# Fitting a nanobody to the helical face of an Hpt domain

The site on this Hpt domain-containing protein from a Bacteroidota bacterium posed a problem of mixed chemistry. Its helices presented greasy side chains, which are favorable to bury, beside acids and amides, which are costly to bury without polar partners.

Target: MHTNLDYLRKVTESNEDMMKELIVIFKDQSLQLMDQLTGALQNKDWKAIAQLAHKAKSNVAVMGMQEMADELKKLELWAREQKNTEEYGKIIEKYKLVTQEALNELKEYLI

Starting nanobody: DVQLQASGGGSVQAGGSLRLSCVASQNIFTFVLMGWYRQVPGSQRERVALIAQDFTNYAGSVEGRFTISRDNAKNSIYLQMNNLKPEDSAVYYCRAGKGGTYWGQGTQVTVSS

Computed backbone of the complex, before any changes:
Amino acid sequence: MHTNLDYLRKVTESNEDMMKELIVIFKDQSLQLMDQLTGALQNKDWKAIAQLAHKAKSNVAVMGMQEMADELKKLELWAREQKNTEEYGKIIEKYKLVTQEALNELKEYLI
Amino acid sequence: DVQLQASGGGSVQAGGSLRLSCVASQNIFTFVLMGWYRQVPGSQRERVALIAQDFTNYAGSVEGRFTISRDNAKNSIYLQMNNLKPEDSAVYYCRAGKGGTYWGQGTQVTVSS
Repeated sequence: MHTNLDYLRKVTESNEDMMKELIVIFKDQSLQLMDQLTGALQNKDWKAIAQLAHKAKSNVAVMGMQEMADELKKLELWAREQKNTEEYGKIIEKYKLVTQEALNELKEYLI
Repeated sequence: DVQLQASGGGSVQAGGSLRLSCVASQNIFTFVLMGWYRQVPGSQRERVALIAQDFTNYAGSVEGRFTISRDNAKNSIYLQMNNLKPEDSAVYYCRAGKGGTYWGQGTQVTVSS
């Protein structure tokens, strides 16, 4: 599993309403960020990629997705310096795949 | 039981600024998630901003204009509201989670054109 429900329970002190609210926010932000990152890459807008990667890093970290958060941190830092731009597409596609799988893991909380 | 006291509302003209405060009766660094919500009459309460140790989150309609922050030493969270618009007029509520959900009393924000 990409998500860490034990972490989310610690963060919310097992408050089910707050867990559901955080999961809904994660879904809504993820859908927006996946679209915005794809657009920023197509436009070669490196400053936007850095800002969006920062937001995406924070979004996945709340769900305990540490490996994805580490990759998004790397993307953020690279985009600030406009380095390794050929690697951005791979990280963004991994973000989209991993996040979609995470949403499937969490779908019971979205009902 | 945790008590939350919201203050700082008022009337301003469009383009103005206000700063909301929410003071907790207990030490807030044990709270993981706190935030601000707003409600206009006849509508559901909507999220404005959330803060945890590792992230902040804003509703799209306020992003770039509002900033949430927390001061654990003062047991407080804040909402700095800049470039206010008439559509920001609402009663603003603070919220905190700690084993349950706690709400502050509302503070009215009125933005005139």

All structures and outcomes here were computed, and none was measured. Numbering is sequential along each chain rather than following an antibody scheme.

Initially, the binder's Val32, Leu33, Leu50 and Phe55 covered target Val11, Met18, Leu22, Ile25 and Val62. Its Tyr37 and Arg95 engaged target Glu21, and its Asn57 hydrogen-bonded to target Gln29. Each mutant was compared with the parent, the best design up to that point. Swapped residues always belong to the binder.

## Leu50 to Glu, Phe55 to Ile, Gly97 to Leu, Lys98 to Ser

This mutant was predicted to grip far less tightly. The model could not place it reliably. Leu50 had rested on target Ile25, so an acid there plausibly faced an unwelcoming nonpolar surface.

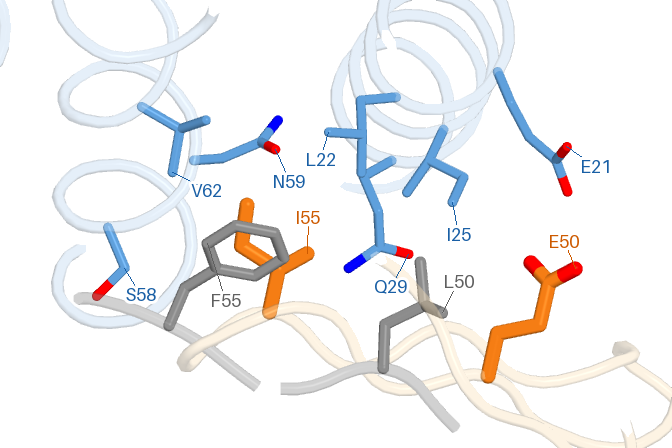
Phe55 to Ile and Leu50 to Glu near target Ile25 and Val62, with old side chains gray, new ones orange and target residues blue. The close-ups each come from a single predicted structure, whose polar contacts are dashed; a bond that most other predictions lack is treated as absent in the text.

## Val32 to Ile, Asn57 to Leu, Arg95 to Ala, Gly97 to Arg

Predicted binding deteriorated, and no dependable pose emerged. Leucine and alanine could not reproduce the hydrogen bond to target Gln29 or the salt bridge to Glu21, a possible explanation.

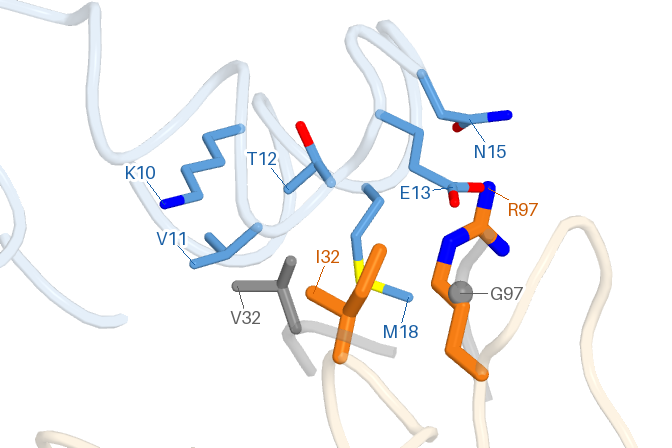
Val32 to Ile and Gly97 to Arg near target Val11 and Met18.

## Val32 to Leu, Gly97 to Phe, Lys98 to Arg, Gly100 to Arg

The computed effect was an improvement, making this mutant the parent. In a shifted pose, Leu32 reached target Lys10 as well as Val11. Where glycine had only grazed target Met18, Phe97 covered Thr12, Glu13, Asn15 and Met18. The arginines made little contact, suggesting that the added packing mattered more.

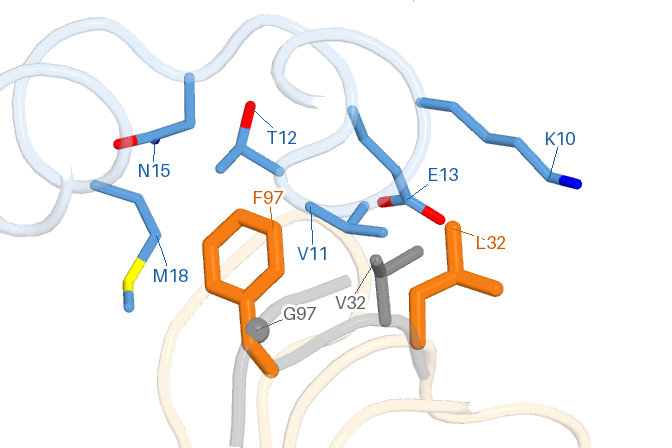
Gly97 to Phe and Val32 to Leu near target Val11, Thr12 and Met18.

## Leu32 to Ile, Tyr58 to Arg, Arg95 to Asn

Per the model, these swaps probably lowered affinity sharply. The pose became uncertain. Arg95 had touched target Met18 and paired with Glu21, an ionic interaction that short, neutral asparagine could not supply.

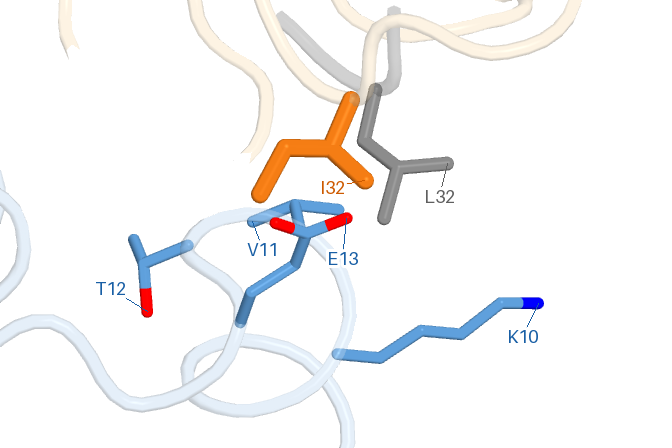
Leu32 to Ile, overlaid on the parent's pose, near target Lys10 and Val11.

## Leu33 to Phe, Leu50 to Ala, Ala52 to Thr

This form was predicted to grip about as tightly, so the parent stayed. Phe33 extended beyond target Met18 to Glu21, Leu22 and Ile25, while positions 50 and 52 contributed little. The binder shifted and lost its packing on target Tyr7, perhaps cancelling the gain.

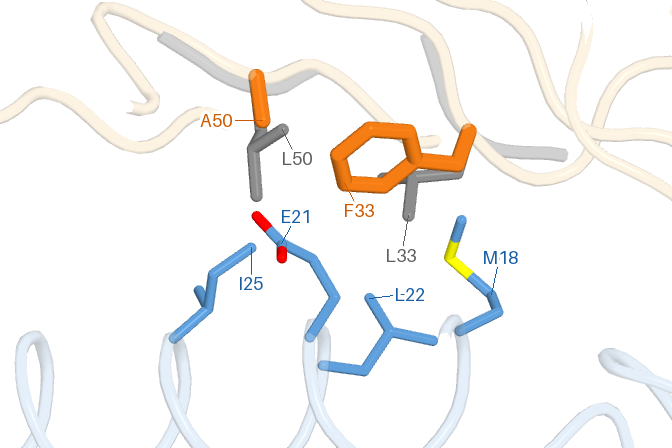
Leu33 to Phe and Leu50 to Ala near target Met18 and Ile25, with the parent overlaid on the new pose.

## Gln53 to Gly, Phe55 to Met, Thr56 to Ile

Modelled binding improved, and all three swaps were kept. Phe55 had touched target Tyr7 and Val62; after the binder shifted, Met55 lay across Ile25, Ser58 and Val62. Its flexible chain may have fitted between the helices better than a ring. Gly53 made no lasting contact, and Ile56 only brushed target Gln29.

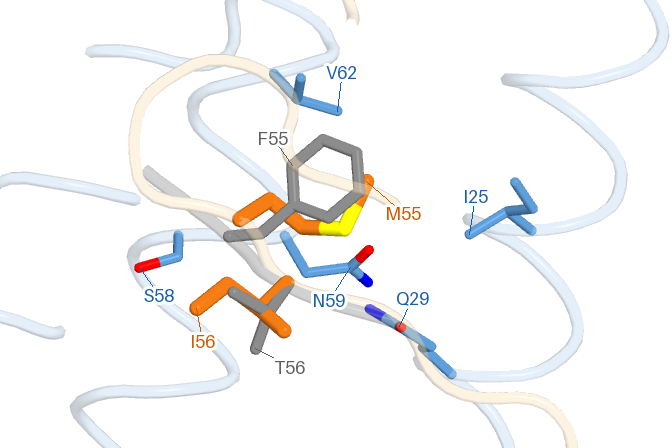
Phe55 to Met and Thr56 to Ile near target Ile25, Gln29 and Val62, with the parent overlaid on the new pose.

## Leu32 to Gln, Asn57 to Phe, Arg95 to Thr

The predicted effect was a large reduction, with no trustworthy pose. The swaps put an amide where leucine had covered target Val11 and Thr12, and removed partners of Gln29 and Glu21. Any of these could have been responsible.

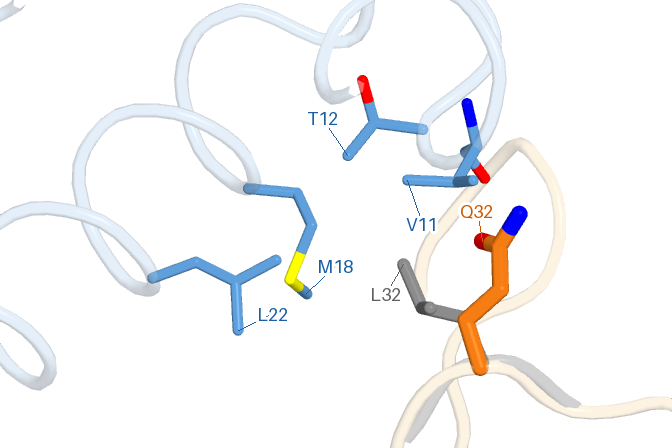
Leu32 to Gln, overlaid on the parent's pose, near target Val11 and Thr12.

## Leu33 to Arg, Leu50 to Ile, Phe97 to Trp, Gly99 to Val

These swaps probably cut affinity severely, according to the model, which found no convincing placement. Leu33 and Phe97 had both rested on target Met18, where a charge or a larger ring may have fitted poorly.

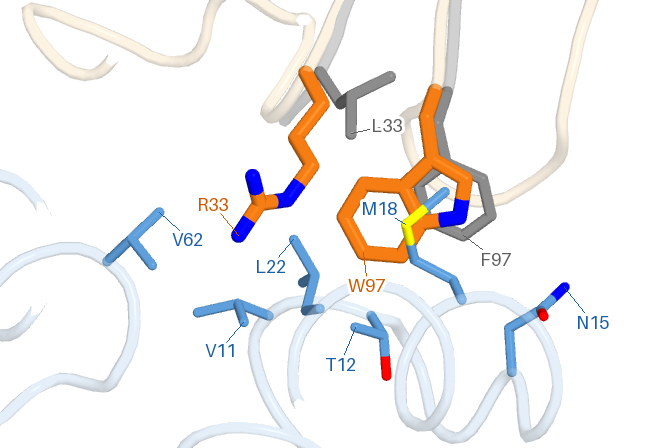
Phe97 to Trp and Leu33 to Arg, overlaid on the parent's pose, near target Met18.

## Phe29 to Leu, Ala52 to Val

This mutant was expected to hold the target more tightly and became the parent. Alanine had scarcely reached target Val62, whereas Val52 packed against both Leu22 and Val62, probably filling a hydrophobic gap. Position 29 stayed out of steady contact, and the Gly99 backbone gained a hydrogen bond to target Asn15.

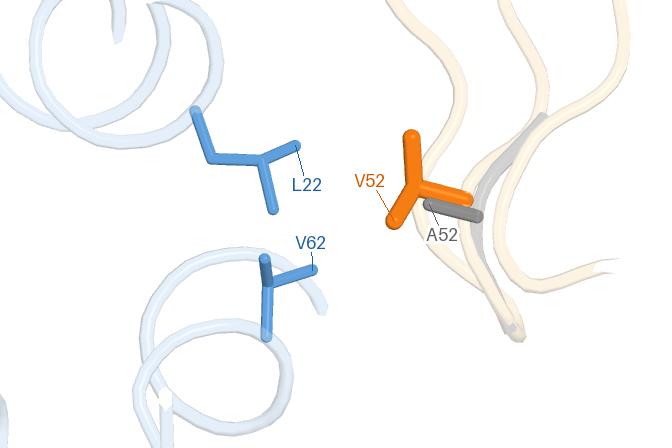
Ala52 to Val near target Leu22 and Val62.

## Thr30 to Ser, Leu33 to Ala

Computed binding improved, and both swaps were carried forward. Ala33 gave up most of leucine's contact with target Met18, and position 30 remained off the interface. However, Arg47 now engaged target Glu21 and Ile25, and Met55 regained Ile25. The smaller side chain may have let these neighbors settle closer.

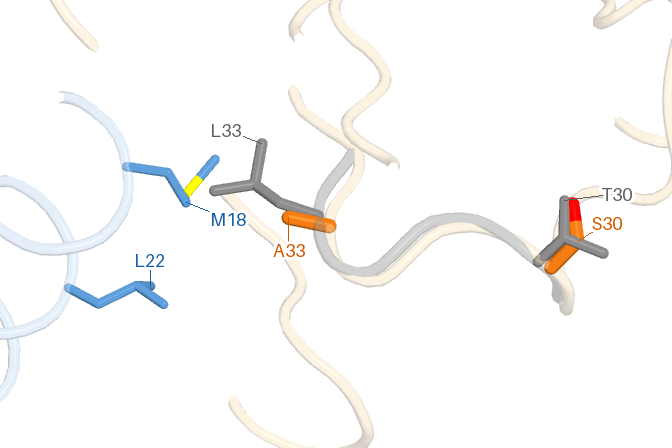
Leu33 to Ala and Thr30 to Ser, with target Met18 and Leu22.

## Asp54 to Leu, Met55 to Phe, Gly99 to Tyr

The modelled effect was a steep reduction, leaving the pose unresolved. Phenylalanine had been tolerated at 55 earlier, but may no longer have matched methionine's fit against target Ile25, Ser58 and Val62. Tyr99 could also have disturbed the backbone bond to target Asn15.

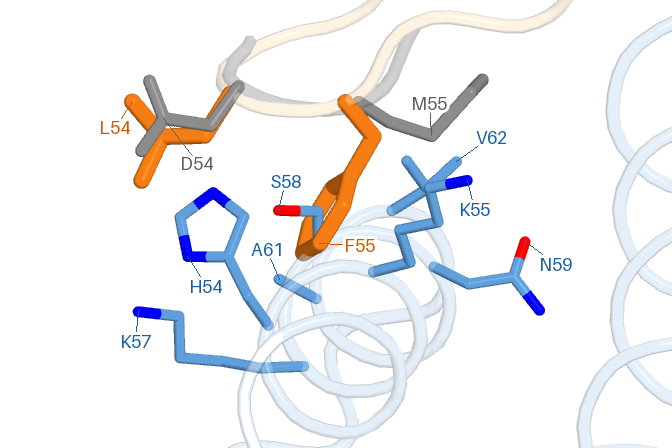
Met55 to Phe and Asp54 to Leu, overlaid on the parent's pose, near target Ser58 and Val62.

## Leu32 to Val, Ile56 to Val

By prediction, this pair probably lowered affinity greatly. Val32 kept target Val11 but lost Thr12, and the Gly99 backbone bond moved from target Asn15 to Glu13. Position 56 still just brushed target Gln29, so the shorter reach at 32 seemed the likelier cause.

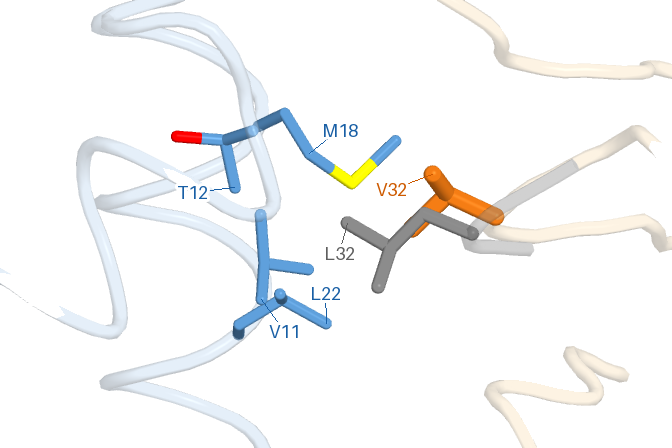
Leu32 to Val near target Val11 and Thr12.

## Asp54 to Tyr, Phe97 to Gln

This form was predicted to grip much more loosely. Tyr54 gained packing on target His54 and Ser58, but Gln97 kept only Met18, losing Thr12 and Asn15. The binder shifted and its Asn57 lost the bond to target Gln29. The new contacts apparently could not compensate.

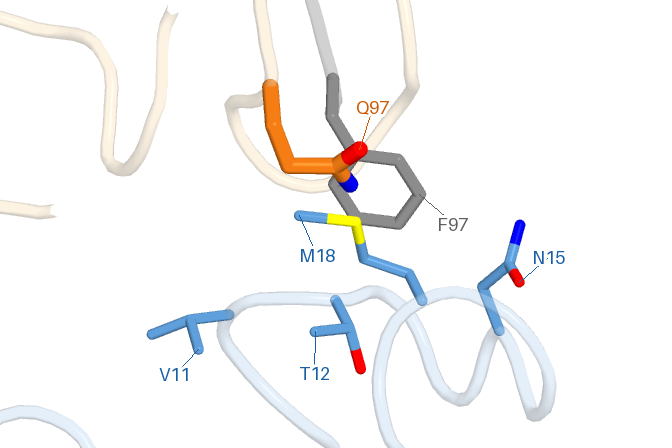
Phe97 to Gln near target Thr12, Asn15 and Met18.

## Leu32 to Val, Phe97 to Tyr

Predicted binding deteriorated markedly. Tyr97 preserved the ring's packing and added a hydrogen bond to the backbone of target Thr12. Yet Val32 again lost Thr12, and Gly99 again exchanged target Asn15 for Glu13. The recurrence implicated valine and left tyrosine's own effect unknown.

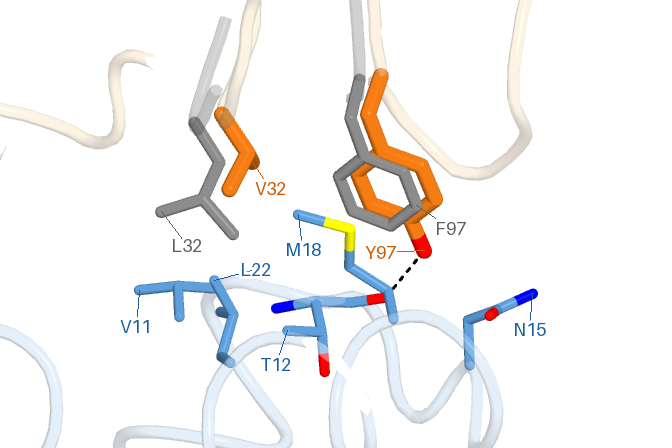
Phe97 to Tyr and Leu32 to Val near target Val11, Asn15 and Met18.

## Leu32 to Tyr, Val52 to Trp, Ile56 to Gln, Phe97 to Ile

The computed effect was a large reduction. In a shifted pose, Tyr32 reached target Tyr7 and Leu22, and Gln56 formed a backbone hydrogen bond with Gln29. But Trp52 left target Leu22 and Val62 for Ile25, Ile97 made only glancing contact, and Arg47 lost Glu21. The bulky rings may have displaced the binder.

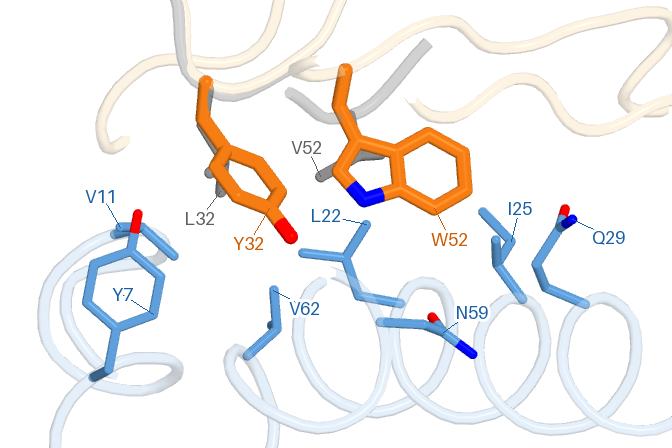
Leu32 to Tyr and Val52 to Trp near target Val11, Leu22 and Ile25, with the parent overlaid on the new pose.

## Leu50 to Val, Met55 to Glu, Gly99 to Arg

The model indicated that affinity probably fell steeply, and offered no reliable pose. A carboxylate in place of Met55 would have faced target Ile25 and Val62, plausibly shedding water without gaining a charged partner.

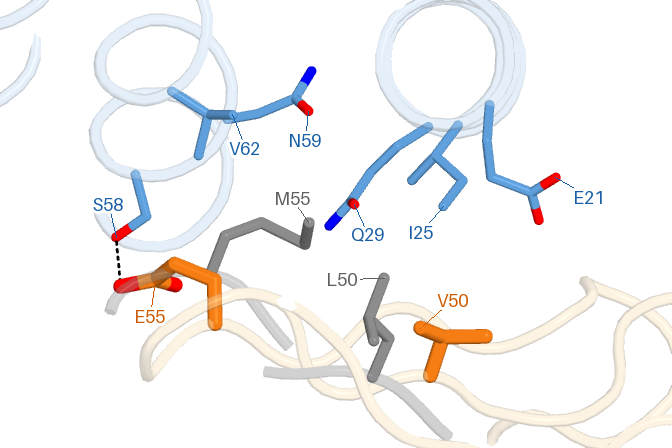
Met55 to Glu and Leu50 to Val near target Ile25 and Val62.

## Leu32 to Phe, Asn57 to His, Phe97 to Val, Gly99 to Leu

The predicted grip was far weaker. Phe32 reached target Leu22, but Val52 lost that contact, and Val97 covered only Met18. His57 and Leu99 also lacked their predecessors' hydrogen bonds to target Gln29 and Asn15. These losses probably added up.

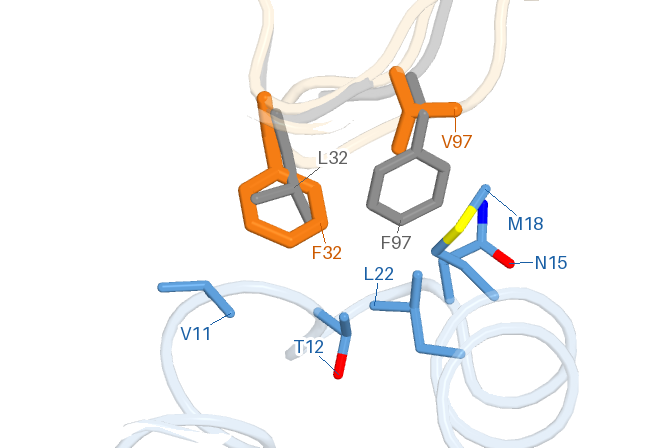
Leu32 to Phe and Phe97 to Val near target Thr12, Met18 and Leu22.

## Ile56 to Leu, Asn57 to Ile

Modelled binding deteriorated greatly. Ile57 still packed on target Ile25 but could not hydrogen-bond to Gln29, and Leu56 made no steady contact. Packing alone apparently did not replace the amide.

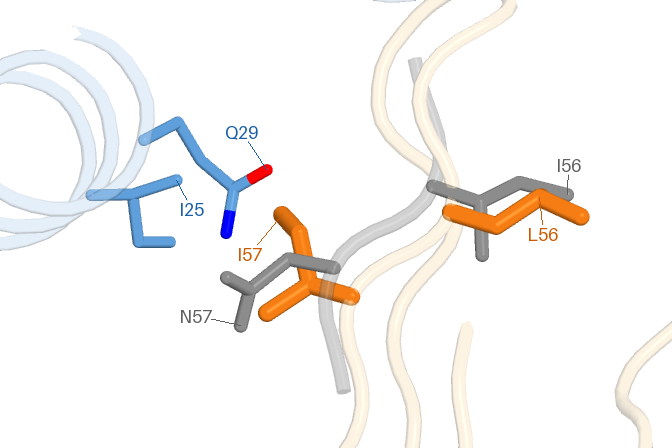
Asn57 to Ile and Ile56 to Leu near target Ile25 and Gln29.

## Ile56 to Leu, Asn57 to Gln

The predicted effect was a reduction. Gln57 also kept target Ile25 and lost the bond to Gln29, which Leu56 merely grazed. Since the preceding mutant shared Leu56, glutamine was the less costly substitute at 57. Its polarity may have helped, although its extra length seemed to misplace the amide.

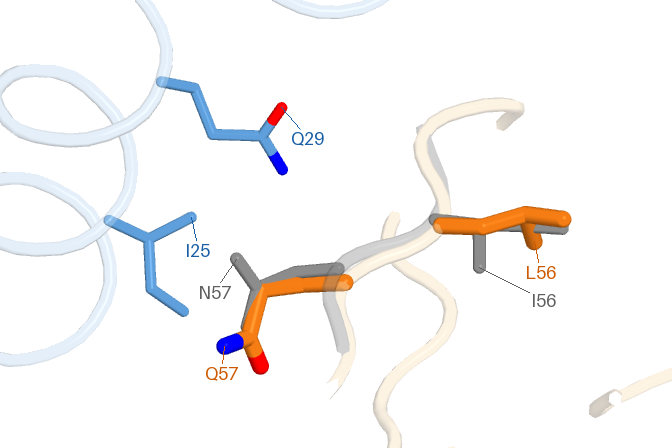
Asn57 to Gln and Ile56 to Leu near target Ile25 and Gln29.

## What the predictions favor

The best design was the parent established by Thr30 to Ser and Leu33 to Ala. It had a confidently modelled interface and was predicted to bind far better than the starting nanobody.

Final design: DVQLQASGGGSVQAGGSLRLSCVASQNILSFLAMGWYRQVPGSQRERVALIVGDMINYAGSVEGRFTISRDNAKNSIYLQMNNLKPEDSAVYYCRAFRGRTYWGQGTQVTVSS

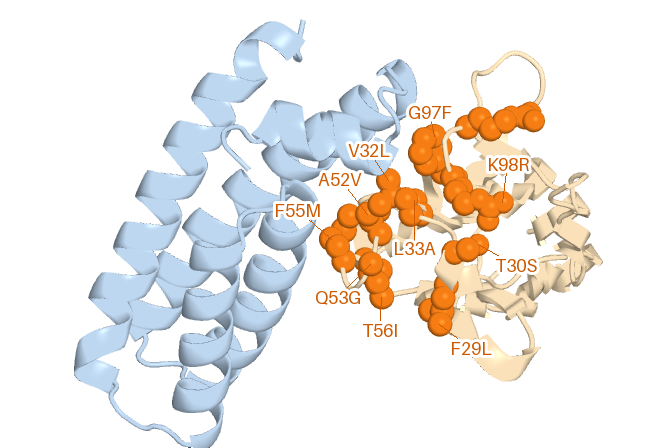
The final complex, with the target pale blue, the binder pale orange and side chains that differ from the start as orange spheres.

The predictions favored closely sized hydrophobic side chains: Leu32 on target Val11 and Thr12, Val52 on Leu22 and Val62, and Met55 across Ile25, Ser58 and Val62. They also favored a flat ring at 97 over target Thr12, Asn15 and Met18, with small Ala33 nearby.

Polar partners completed the fit. The binder's Tyr37, Arg47 and Arg95 engaged target Glu21, the short amide of Asn57 met Gln29, and the Gly99 backbone met Asn15.

Most swaps came in groups, so individual credit remained an inference. With that caution, the predictions argued against placing charges on the hydrophobic patch, shortening Leu32, crowding positions 52 or 99, removing the ring at 97, or replacing Asn57 or Arg95.